# A nanobody against Ap4A hydrolase, mutation by mutation

The target was diadenosine tetraphosphate (Ap4A) hydrolase: MSRCIFCDIKDNPDNIVVQNELAFAIYDKHPVSKGHILVIPKRHFDSFFEATEEEIVRLYQLINECKKIIDEQFKPSGYNVGVNVGYDAGQTVFHLHIHLIPRYKGDTTHPIGSGIRHIKD

The starting nanobody, numbered sequentially along its chain, was: EVQLVESGGGLVQPGGSLTLSCAASGFTFEEFMLAWYRQAPGKKRELVAGISLKSLTNYMDSVKGRFTISRDNAKNSVYLQMNSLRAEDTAVYYCAARIVEDGGLITYWGQGTLVTVSS

The two are predicted to dock like this:
Amino acid sequence: MSRCIFCDIKDNPDNIVVQNELAFAIYDKHPVSKGHILVIPKRHFDSFFEATEEEIVRLYQLINECKKIIDEQFKPSGYNVGVNVGYDAGQTVFHLHIHLIPRYKGDTTHPIGSGIRHIKD
Amino acid sequence: EVQLVESGGGLVQPGGSLTLSCAASGFTFEEFMLAWYRQAPGKKRELVAGISLKSLTNYMDSVKGRFTISRDNAKNSVYLQMNSLRAEDTAVYYCAARIVEDGGLITYWGQGTLVTVSS
């Protein structure tokens, strides 16, 4: 039986940026931008819509901690926060992970930037 | 050359206290996140506490309220104050210095210091 790469956090403890009772955070290994973080529930489930209210609170708290850490190191000018739910929305690991993507002045050549309206193409 | 040297481990009774210290050299200390990890016999290593560049702290649940991580940039040192120690805190404790590079953490490790909590 295949193991989920996020479920066995004990195999990669040196990758954890921060954690709390229900969630942990790691840097994305294929970052969109420097400081790209994944915020991940400890319980295995694939959809954002299956999270409990307590899990959502803990995930949000950890996102805020990560933002502070990224602000200290890289001083981005903005963030994209998002999830891919389902294969057709680009989910390739079926354990919920919330993307925290720091953005910087001049980091895109598209008019208006490459915000959420450009995720389909 | 990056060096991290832990000290302060030893044998202590349940309910006791211990302070771990880690002296660092060979890098610009204030630019690194610092952490304490531990590994008990037969168990995988776990992240116990972390401290950011600006001293934002984070703890594993079982040590919250009992352990305190701190850093002293003037002395290039990171500390772990351990209070109300329990038998399950028995482990080798490792100091770690962590820096972000292109979407990943690079971690430098100390040699470890043994903490034994036993009656």
């Amino acid at each position: 039986m295949s193991r989920c790469i996020f479920c066995d956090i004990k195999d990669n403890p040196d990758n954890i940026v921060v954690q709390n009772e229900l969630a942990f955070a790691i840097y994305d290994k294929h970052p969109v931008s420097k400081g790209h973080i994944l915020v991940i529930p400890k319980r295995h489930f694939d959809s954002f819509f299956e999270a409990t209210e307590e899990e959502i609170v803990r995930l949000y708290q950890l996102i805020n901690e990560c933002k502070k850490i990224i602000d200290e190191q890289f001083k981005p000018s903005g963030y994209n926060v998002g999830v891919n739910v389902g294969y057709d929305a680009g989910q390739t690991v079926f354990h919920l992970h919330i993307h925290l993507i720091p953005r910087y002045k001049g980091d895109t050549t598209h008019p208006i930037g490459s915000g959420i309206r450009h995720i389909k193409d | 050359e990056v060096q991290l040297v832990e000290s302060g481990g030893g044998l202590v009774q349940p309910g006791g206290s211990l302070t771990l210290s880690c002296a660092a050299s060979g890098f610009t200390f204030e630019e690194f996140m610092l952490a304490w990890y531990r590994q008990a016999p037969g168990k995988k290593r776990e992240l116990v506490a972390g401290i950011s560049l600006k001293s934002l702290t984070n703890y594993m649940d079982s040590v919250k309220g009992r352990f305190t991580i701190s850093r002293d940039n003037a002395k290039n040192s990171v500390y772990l104050q351990m209070n109300s120690l329990r038998a399950e805190d028995t482990a080798v404790y490792y100091c770690a210095a962590r820096i972000v590079e292109d979407g990943g953490l690079i971690t430098y490790w100390g040699q470890g210091t043994l903490v034994t909590v036993s009656s």

Every structure and binding effect described here was predicted by computation, and none was measured.

## Step 1: R98->Y/D102->K

Both mutations fell in the binder's CDR3 loop. R98 hydrogen-bonded to the backbone of target I16, while D102 had no steady contact with the target.

The variant was predicted to associate far less readily than the starting nanobody, which remained the working design. It could not be placed confidently on the target, so its contacts were unknown. Losing the bond to I16 may have mattered, but the charge reversal at position 102 could also have contributed.

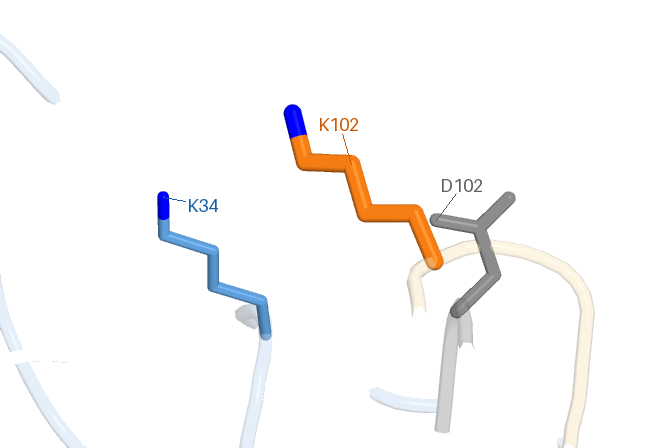
D102->K laid onto the earlier design's pose near target K34, with the old side chain in gray, the new one in orange and the target in blue. Here and below, any dashes link polar atoms that lie close in one sampled model; the text counts only contacts that most of the models share.

## Step 2: L53->T

Binder L53, in CDR2, hydrogen-bonded through its backbone to target E72.

Threonine greatly destabilized the modelled complex and was not kept. No reliable binding geometry emerged. Although a backbone bond needs no particular side chain, threonine branches right beside the main chain and may have changed the loop conformation that presented that bond.

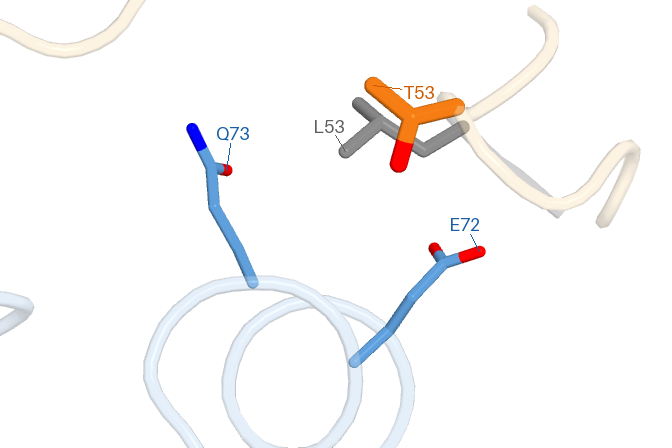
L53->T with target E72 and Q73.

## Step 3: R98->L

This mutation changed binder R98 alone, replacing the CDR3 residue that bonded to the backbone of target I16.

With leucine, the binder appeared in the prediction to bind far less tightly, and the working design stood. The variant's position on the target was uncertain. A leucine side chain carries no charge and cannot donate a hydrogen bond, so the result suggested that this site needed a polar donor.

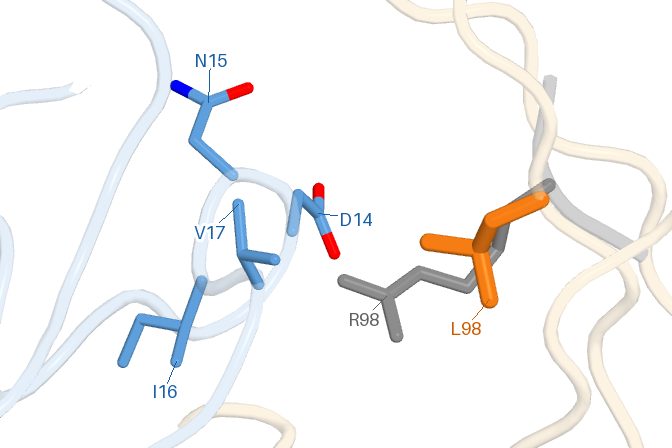
R98->L beside target D14, N15, I16 and V17.

## Step 4: S52->T

Binder S52, in CDR2, hydrogen-bonded to target E72. Threonine preserved the hydroxyl and added a methyl group.

Predicted binding went down sharply, so serine stayed. There was no trustworthy structure to inspect, but the extra methyl may have been hard to accommodate where CDR2 met the target helix bearing E72.

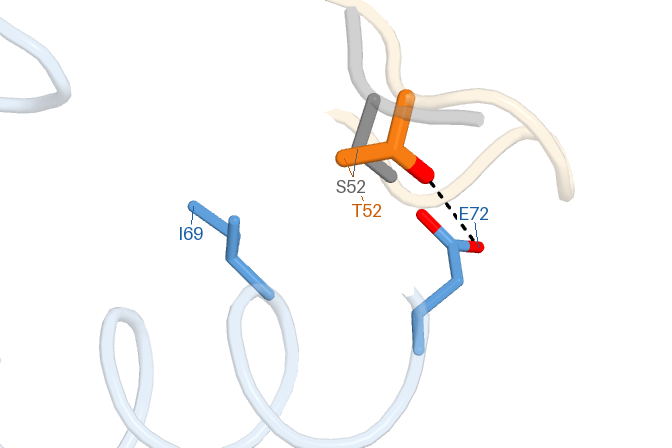
S52->T with target I69 and E72.

## Step 5: R98->K

Binder R98, the partner of the target's I16 backbone, became lysine, another long and positively charged residue.

The variant was expected to outbind the working design, and it took over that role. K98 made the same hydrogen bond to I16, so the contacts alone did not explain the gain. Lysine's compact amino group may have fitted better than arginine's broad guanidinium group, while still supplying the charged donor that leucine and tyrosine lacked.

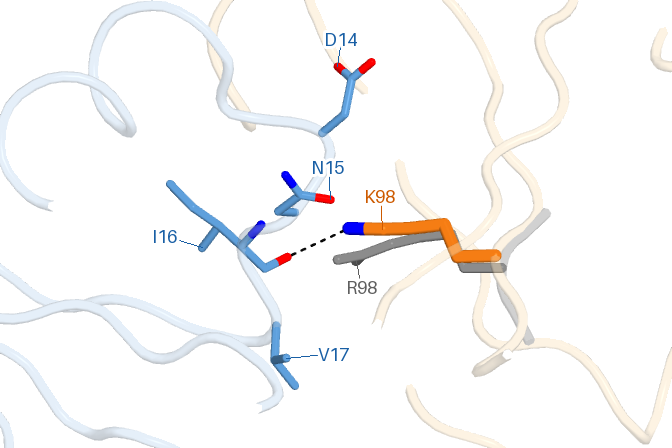
R98->K alongside target residues D14 to V17.

## Step 6: L53->W

With K98 in place, tryptophan replaced binder L53, whose backbone bonded to target E72.

This variant was predicted to associate much less readily than the working design and was dropped. It settled into no dependable pose. The large, rigid indole may have been difficult to fit beside the target helix without displacing the CDR2 backbone.

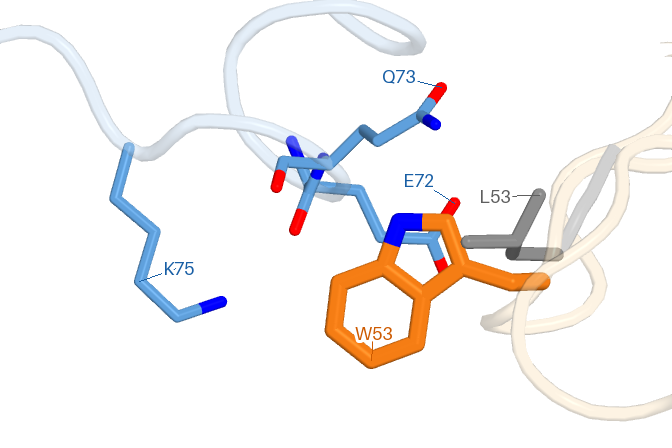
L53->W near target E72, Q73 and K75.

## Step 7: L53->Y

The same binder leucine, with its backbone bond to target E72, was changed to tyrosine, an aromatic residue with a polar tip.

The mutation strongly destabilized the computed complex, and L53 was retained. The new contacts could not be assigned with confidence. Since a smaller residue and both aromatic ones had fared poorly, leucine's particular shape seemed more important than bulk alone.

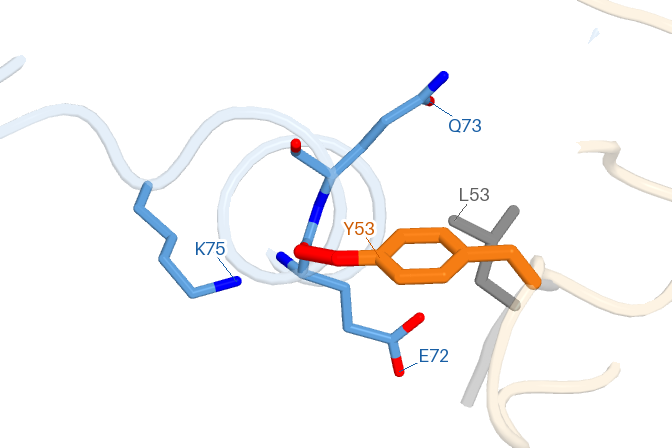
L53->Y near target E72, Q73 and K75.

## Step 8: N58->T

Binder N58, in CDR2, rested against target V18 and hydrogen-bonded to target E65 and the backbone of Q19. It thereby linked a strand and a helix of the target.

With threonine, the binder was modelled as binding far less tightly, so asparagine stayed. No convincing arrangement of the complex was found. Threonine is shorter and branches earlier, and it may have been unable to reach both strand and helix.

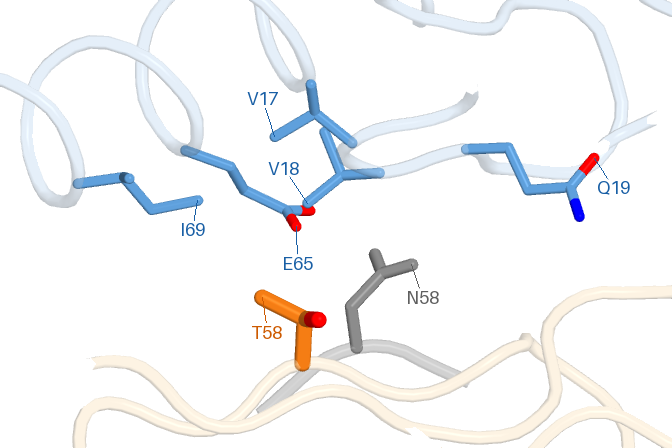
N58->T among target V17, V18, Q19, E65 and I69.

## Step 9: S52->T

Threonine again replaced binder S52, the hydrogen-bond partner of target E72, this time in the design carrying K98.

Computed binding fell steeply, and the working design was unchanged. T52 kept the bond to E72 and also pressed against target I69, but the binder's framework residue L47 lost its packing against target I16. The added methyl may have shifted the whole binder slightly, gaining a local contact at the expense of a more distant one.

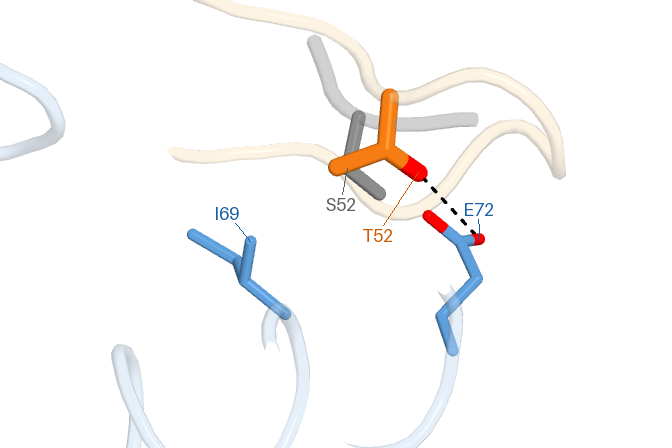
S52->T beside target I69 and E72.

## Step 10: M33->L

Binder M33, in CDR1, only grazed target Y27 and I69. Leucine kept the position hydrophobic with a shorter, branched side chain.

The variant was predicted to outbind the working design, so L33 was carried forward with K98. Its contacts remained light but now included target V17 and Q73. Elsewhere, binder L53 gained packing against target E72, and binder D61 stopped packing against the like-charged target E21. Leucine, being less flexible than methionine, may have filled this space in a way that helped seat the neighbouring CDR2 loop.

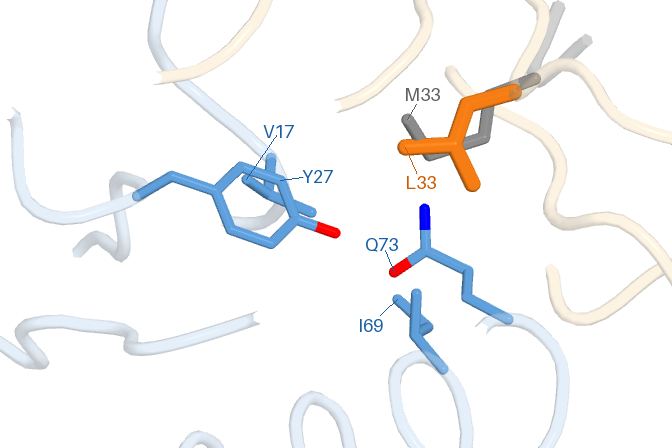
M33->L with target V17, Y27, I69 and Q73.

## Step 11: S52->T

In the design carrying L33 and K98, binder S52 still hydrogen-bonded to target E72, and it was again changed to threonine.

The variant was predicted to associate far less readily and was set aside. The bond to E72 survived, binder L33 packed against target Q73, and binder D61 formed a salt bridge with target R58. However, binder Y37, L47 and L53 lost their packing against target D14, I16 and E72, respectively. Such scattered changes again suggested that a small addition at position 52 had disturbed the overall fit.

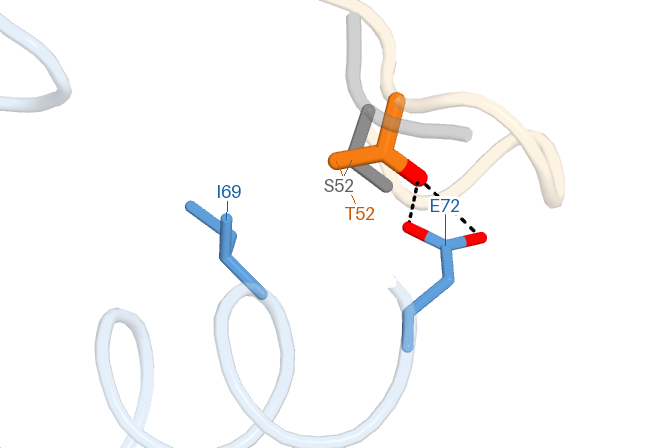
S52->T shown with target I69 and E72.

## Step 12: L56->E

Binder L56, in CDR2, lay against target K68. Glutamate introduced a negative charge near that lysine.

The mutation severely destabilized the predicted complex, and leucine stayed. The variant had no well-defined placement on the target. Much of a lysine side chain is hydrocarbon, which leucine can cover, and target K68 is flanked on its helix by the acidic E65 and E72. Glutamate may therefore have given up packing and met more repulsion than attraction.

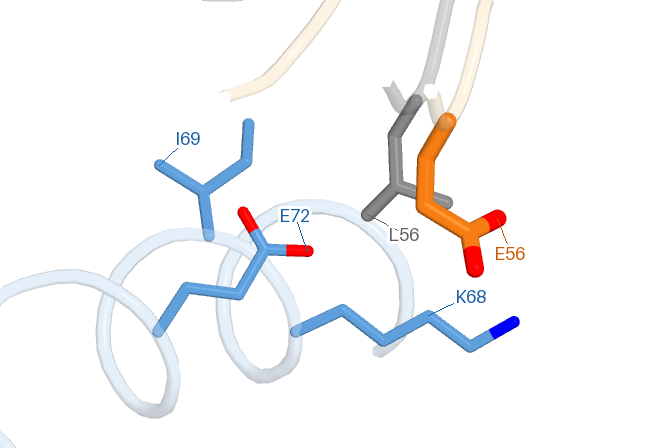
L56->E with target K68, I69 and E72.

## Step 13: N58->I

Isoleucine replaced binder N58, which touched target V18 and hydrogen-bonded to target E65 and the Q19 backbone.

In the prediction, the binder appeared to bind about as tightly as before, and the working design kept N58. I58 lost the hydrogen bonds but packed against both V18 and E65. Other contacts shifted too: binder L33 gained packing with target I69, binder L47 moved from target I16 to Q19, and binder Y37 lost contacts with target P13 and D14. Hydrophobic packing seemed able to replace the polar bonds, perhaps because isoleucine reached farther than threonine had.

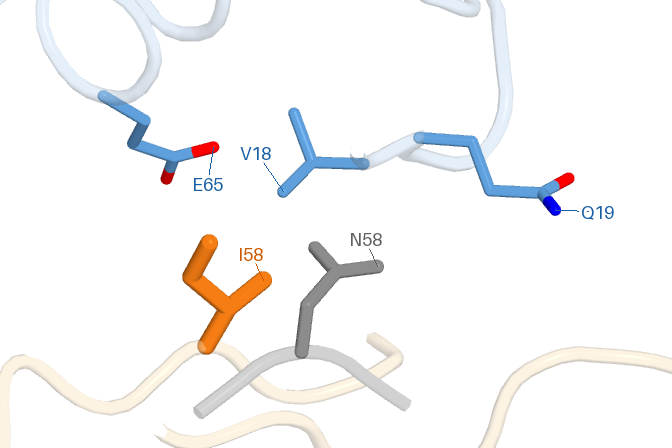
N58->I next to target V18, Q19 and E65.

## Step 14: G104->E/L105->M

These mutations changed neighbouring residues in the binder's CDR3. G104 had no lasting contact with the target, while L105 sat against target N15 and Y27.

Predicted binding went up, and both mutations joined the working design. E104 formed a salt bridge with target K29, and M105 kept the packing against N15 and Y27, although binder K44 lost its salt bridge with target D11. The new charge pair was a plausible source of the gain, but so was a better fit by the flexible methionine. Neither mutation was tested alone.

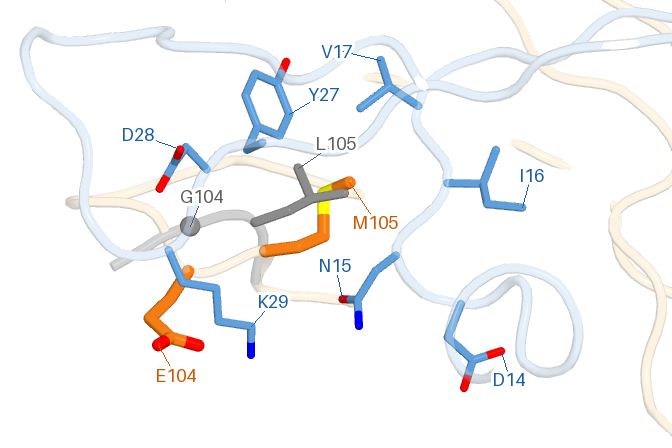
G104->E/L105->M with target residues D14 to V17 and Y27 to K29.

## Step 15: F32->Y

Binder F32, in CDR1, made no consistent contact with the target. Tyrosine added a hydroxyl to its ring.

The variant was expected to track the working design closely, and it was not adopted. Y32 found no steady partner either, so the hydroxyl probably lay too far from the target to matter.

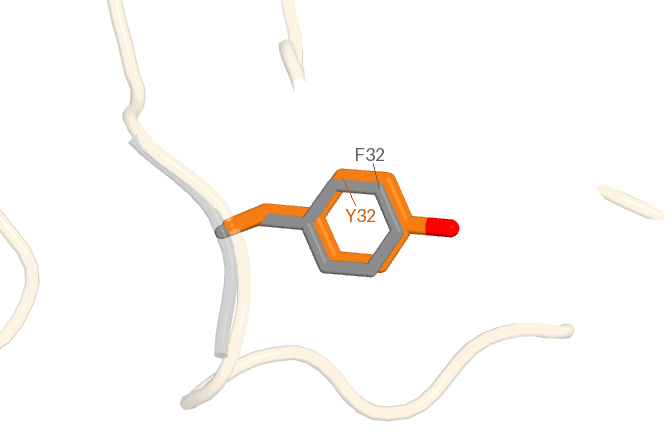
F32->Y, with no target residue near enough to be drawn.

## Step 16: L33->M

Binder L33 lightly brushed target V17, Y27, I69 and Q73. This mutation restored the starting methionine.

The variant was computed to associate much less readily than the working design, so L33 remained. M33 still brushed V17, Y27 and I69 but no longer Q73, a difference too small to explain so large an effect. The result nevertheless agreed with step 10 and suggested that a lightly contacting residue could matter through its shape.

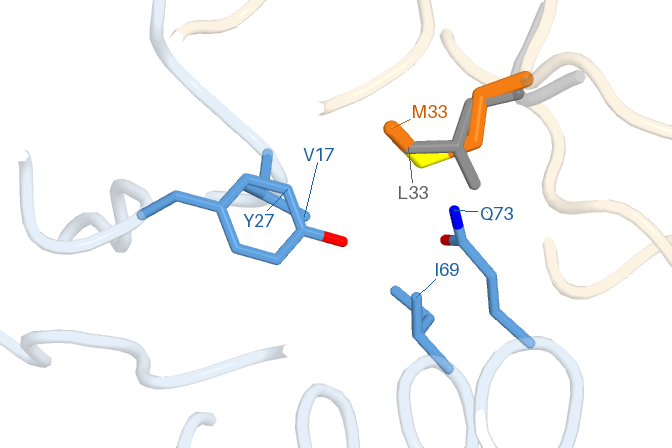
L33->M among target V17, Y27, I69 and Q73.

## Step 17: L53->R

By this stage, binder L53 packed against target E72 and Q73 as well as bonding to E72 through its backbone. Arginine placed a positive charge near that glutamate.

The mutation greatly destabilized the modelled complex and was discarded. R53 kept the backbone bond and the Q73 contact and added a hydrogen bond to the backbone of E72, while binder K44 regained its salt bridge with target D11. Yet R53 neither packed against E72 nor formed a salt bridge with it. The added polar contacts apparently could not make up for leucine's nonpolar fit.

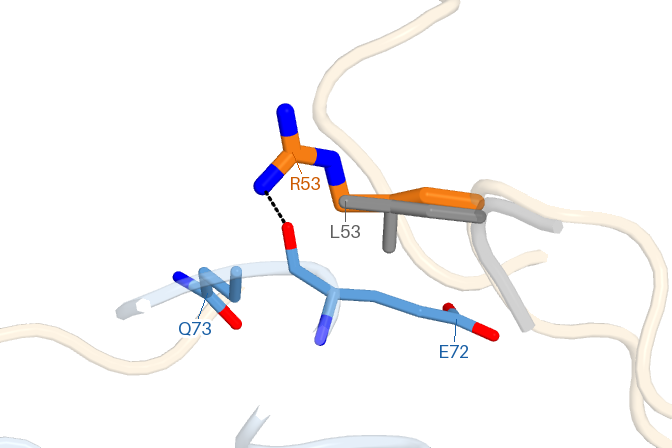
L53->R with target E72 and Q73.

## Step 18: S52->T/L53->N

These mutations altered adjacent CDR2 residues. Binder S52 and the backbone of L53 hydrogen-bonded to target E72, and L53 also leaned on target E72 and Q73.

With both changes, the binder was predicted to bind far less tightly, and neither was kept. No reliable complex was obtained. Threonine at position 52 had been damaging by itself, so the contribution of asparagine could not be judged.

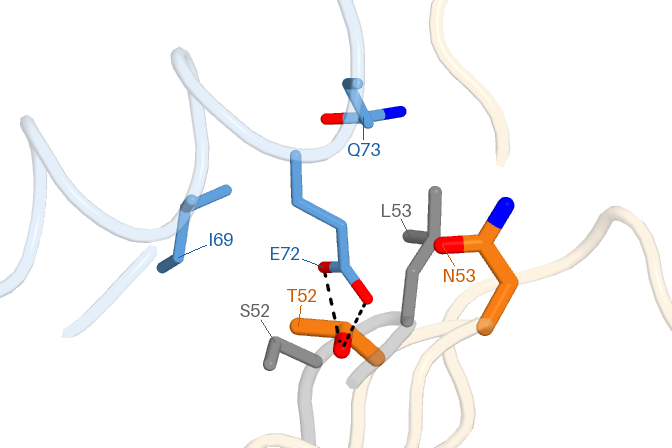
S52->T/L53->N beside target I69, E72 and Q73.

## Step 19: K54->R/T107->Y

Binder K54, in CDR2, packed against target E72 and bonded to it through its own backbone. Binder T107, in CDR3, made only glancing contact with target D14.

Predicted binding dropped a long way, leaving the working design as it was. The pose was too uncertain to show new contacts. Both replacements were bulkier, and either might have crowded its part of the interface, but their effects could not be separated.

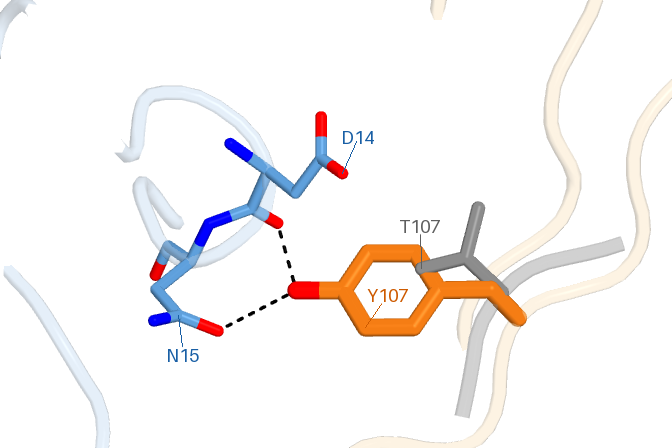
T107->Y near target D14 and N15.

## The resulting design: M33->L/R98->K/G104->E/L105->M

The best design overall was the one reached in step 14. It was predicted to bind far better than the starting nanobody, and its interface was modelled with confidence.

Its sequence was: EVQLVESGGGLVQPGGSLTLSCAASGFTFEEFLLAWYRQAPGKKRELVAGISLKSLTNYMDSVKGRFTISRDNAKNSVYLQMNSLRAEDTAVYYCAAKIVEDGEMITYWGQGTLVTVSS

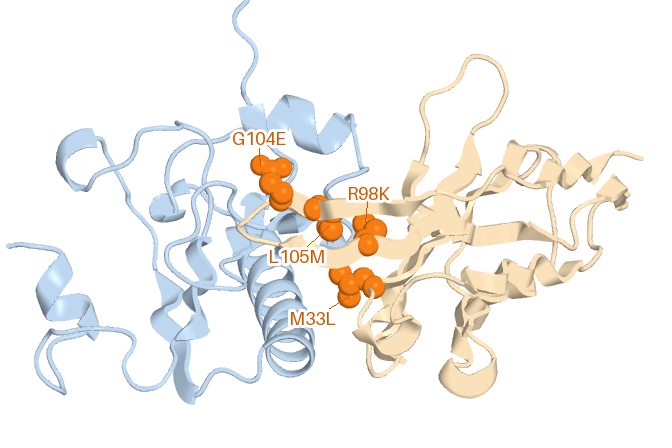
The whole final complex, with the target in pale blue, the binder in pale orange and the side chains that differ from the start as orange spheres.

## What this target wants from a binder

The predictions favored a CDR2 closely fitted to the target helix around E72, with binder S52 and the backbones of L53 and K54 bonding to that glutamate. The preferred side chains were a small serine at 52, leucine at 53, and leucine at 56 against target K68. Binder position 58 accepted asparagine or isoleucine, each able to reach target V18 and E65. Nearby in CDR1, leucine was favored over methionine at 33, whereas position 32 took phenylalanine or tyrosine about equally well.

In the binder's CDR3, the predictions favored lysine at 98, bonding to the backbone of target I16. They also favored E104 and M105 as a pair, with the acid facing target K29 and the hydrophobic chain lying on target N15 and Y27. Binder V100 covered target Y27 and F74, and framework residues Y37, R45, L47 and W109 met the target loop from P13 to I16, though none of these positions was varied.

The changes to avoid, by these predictions, were threonine at binder positions 52, 53 or 58, aromatic residues or arginine at 53, glutamate at 56, and leucine at 98. R98->Y/D102->K and K54->R/T107->Y were disfavored as pairs. Around target E72 especially, preserving the existing fit was favored over adding bulk or further polar contacts.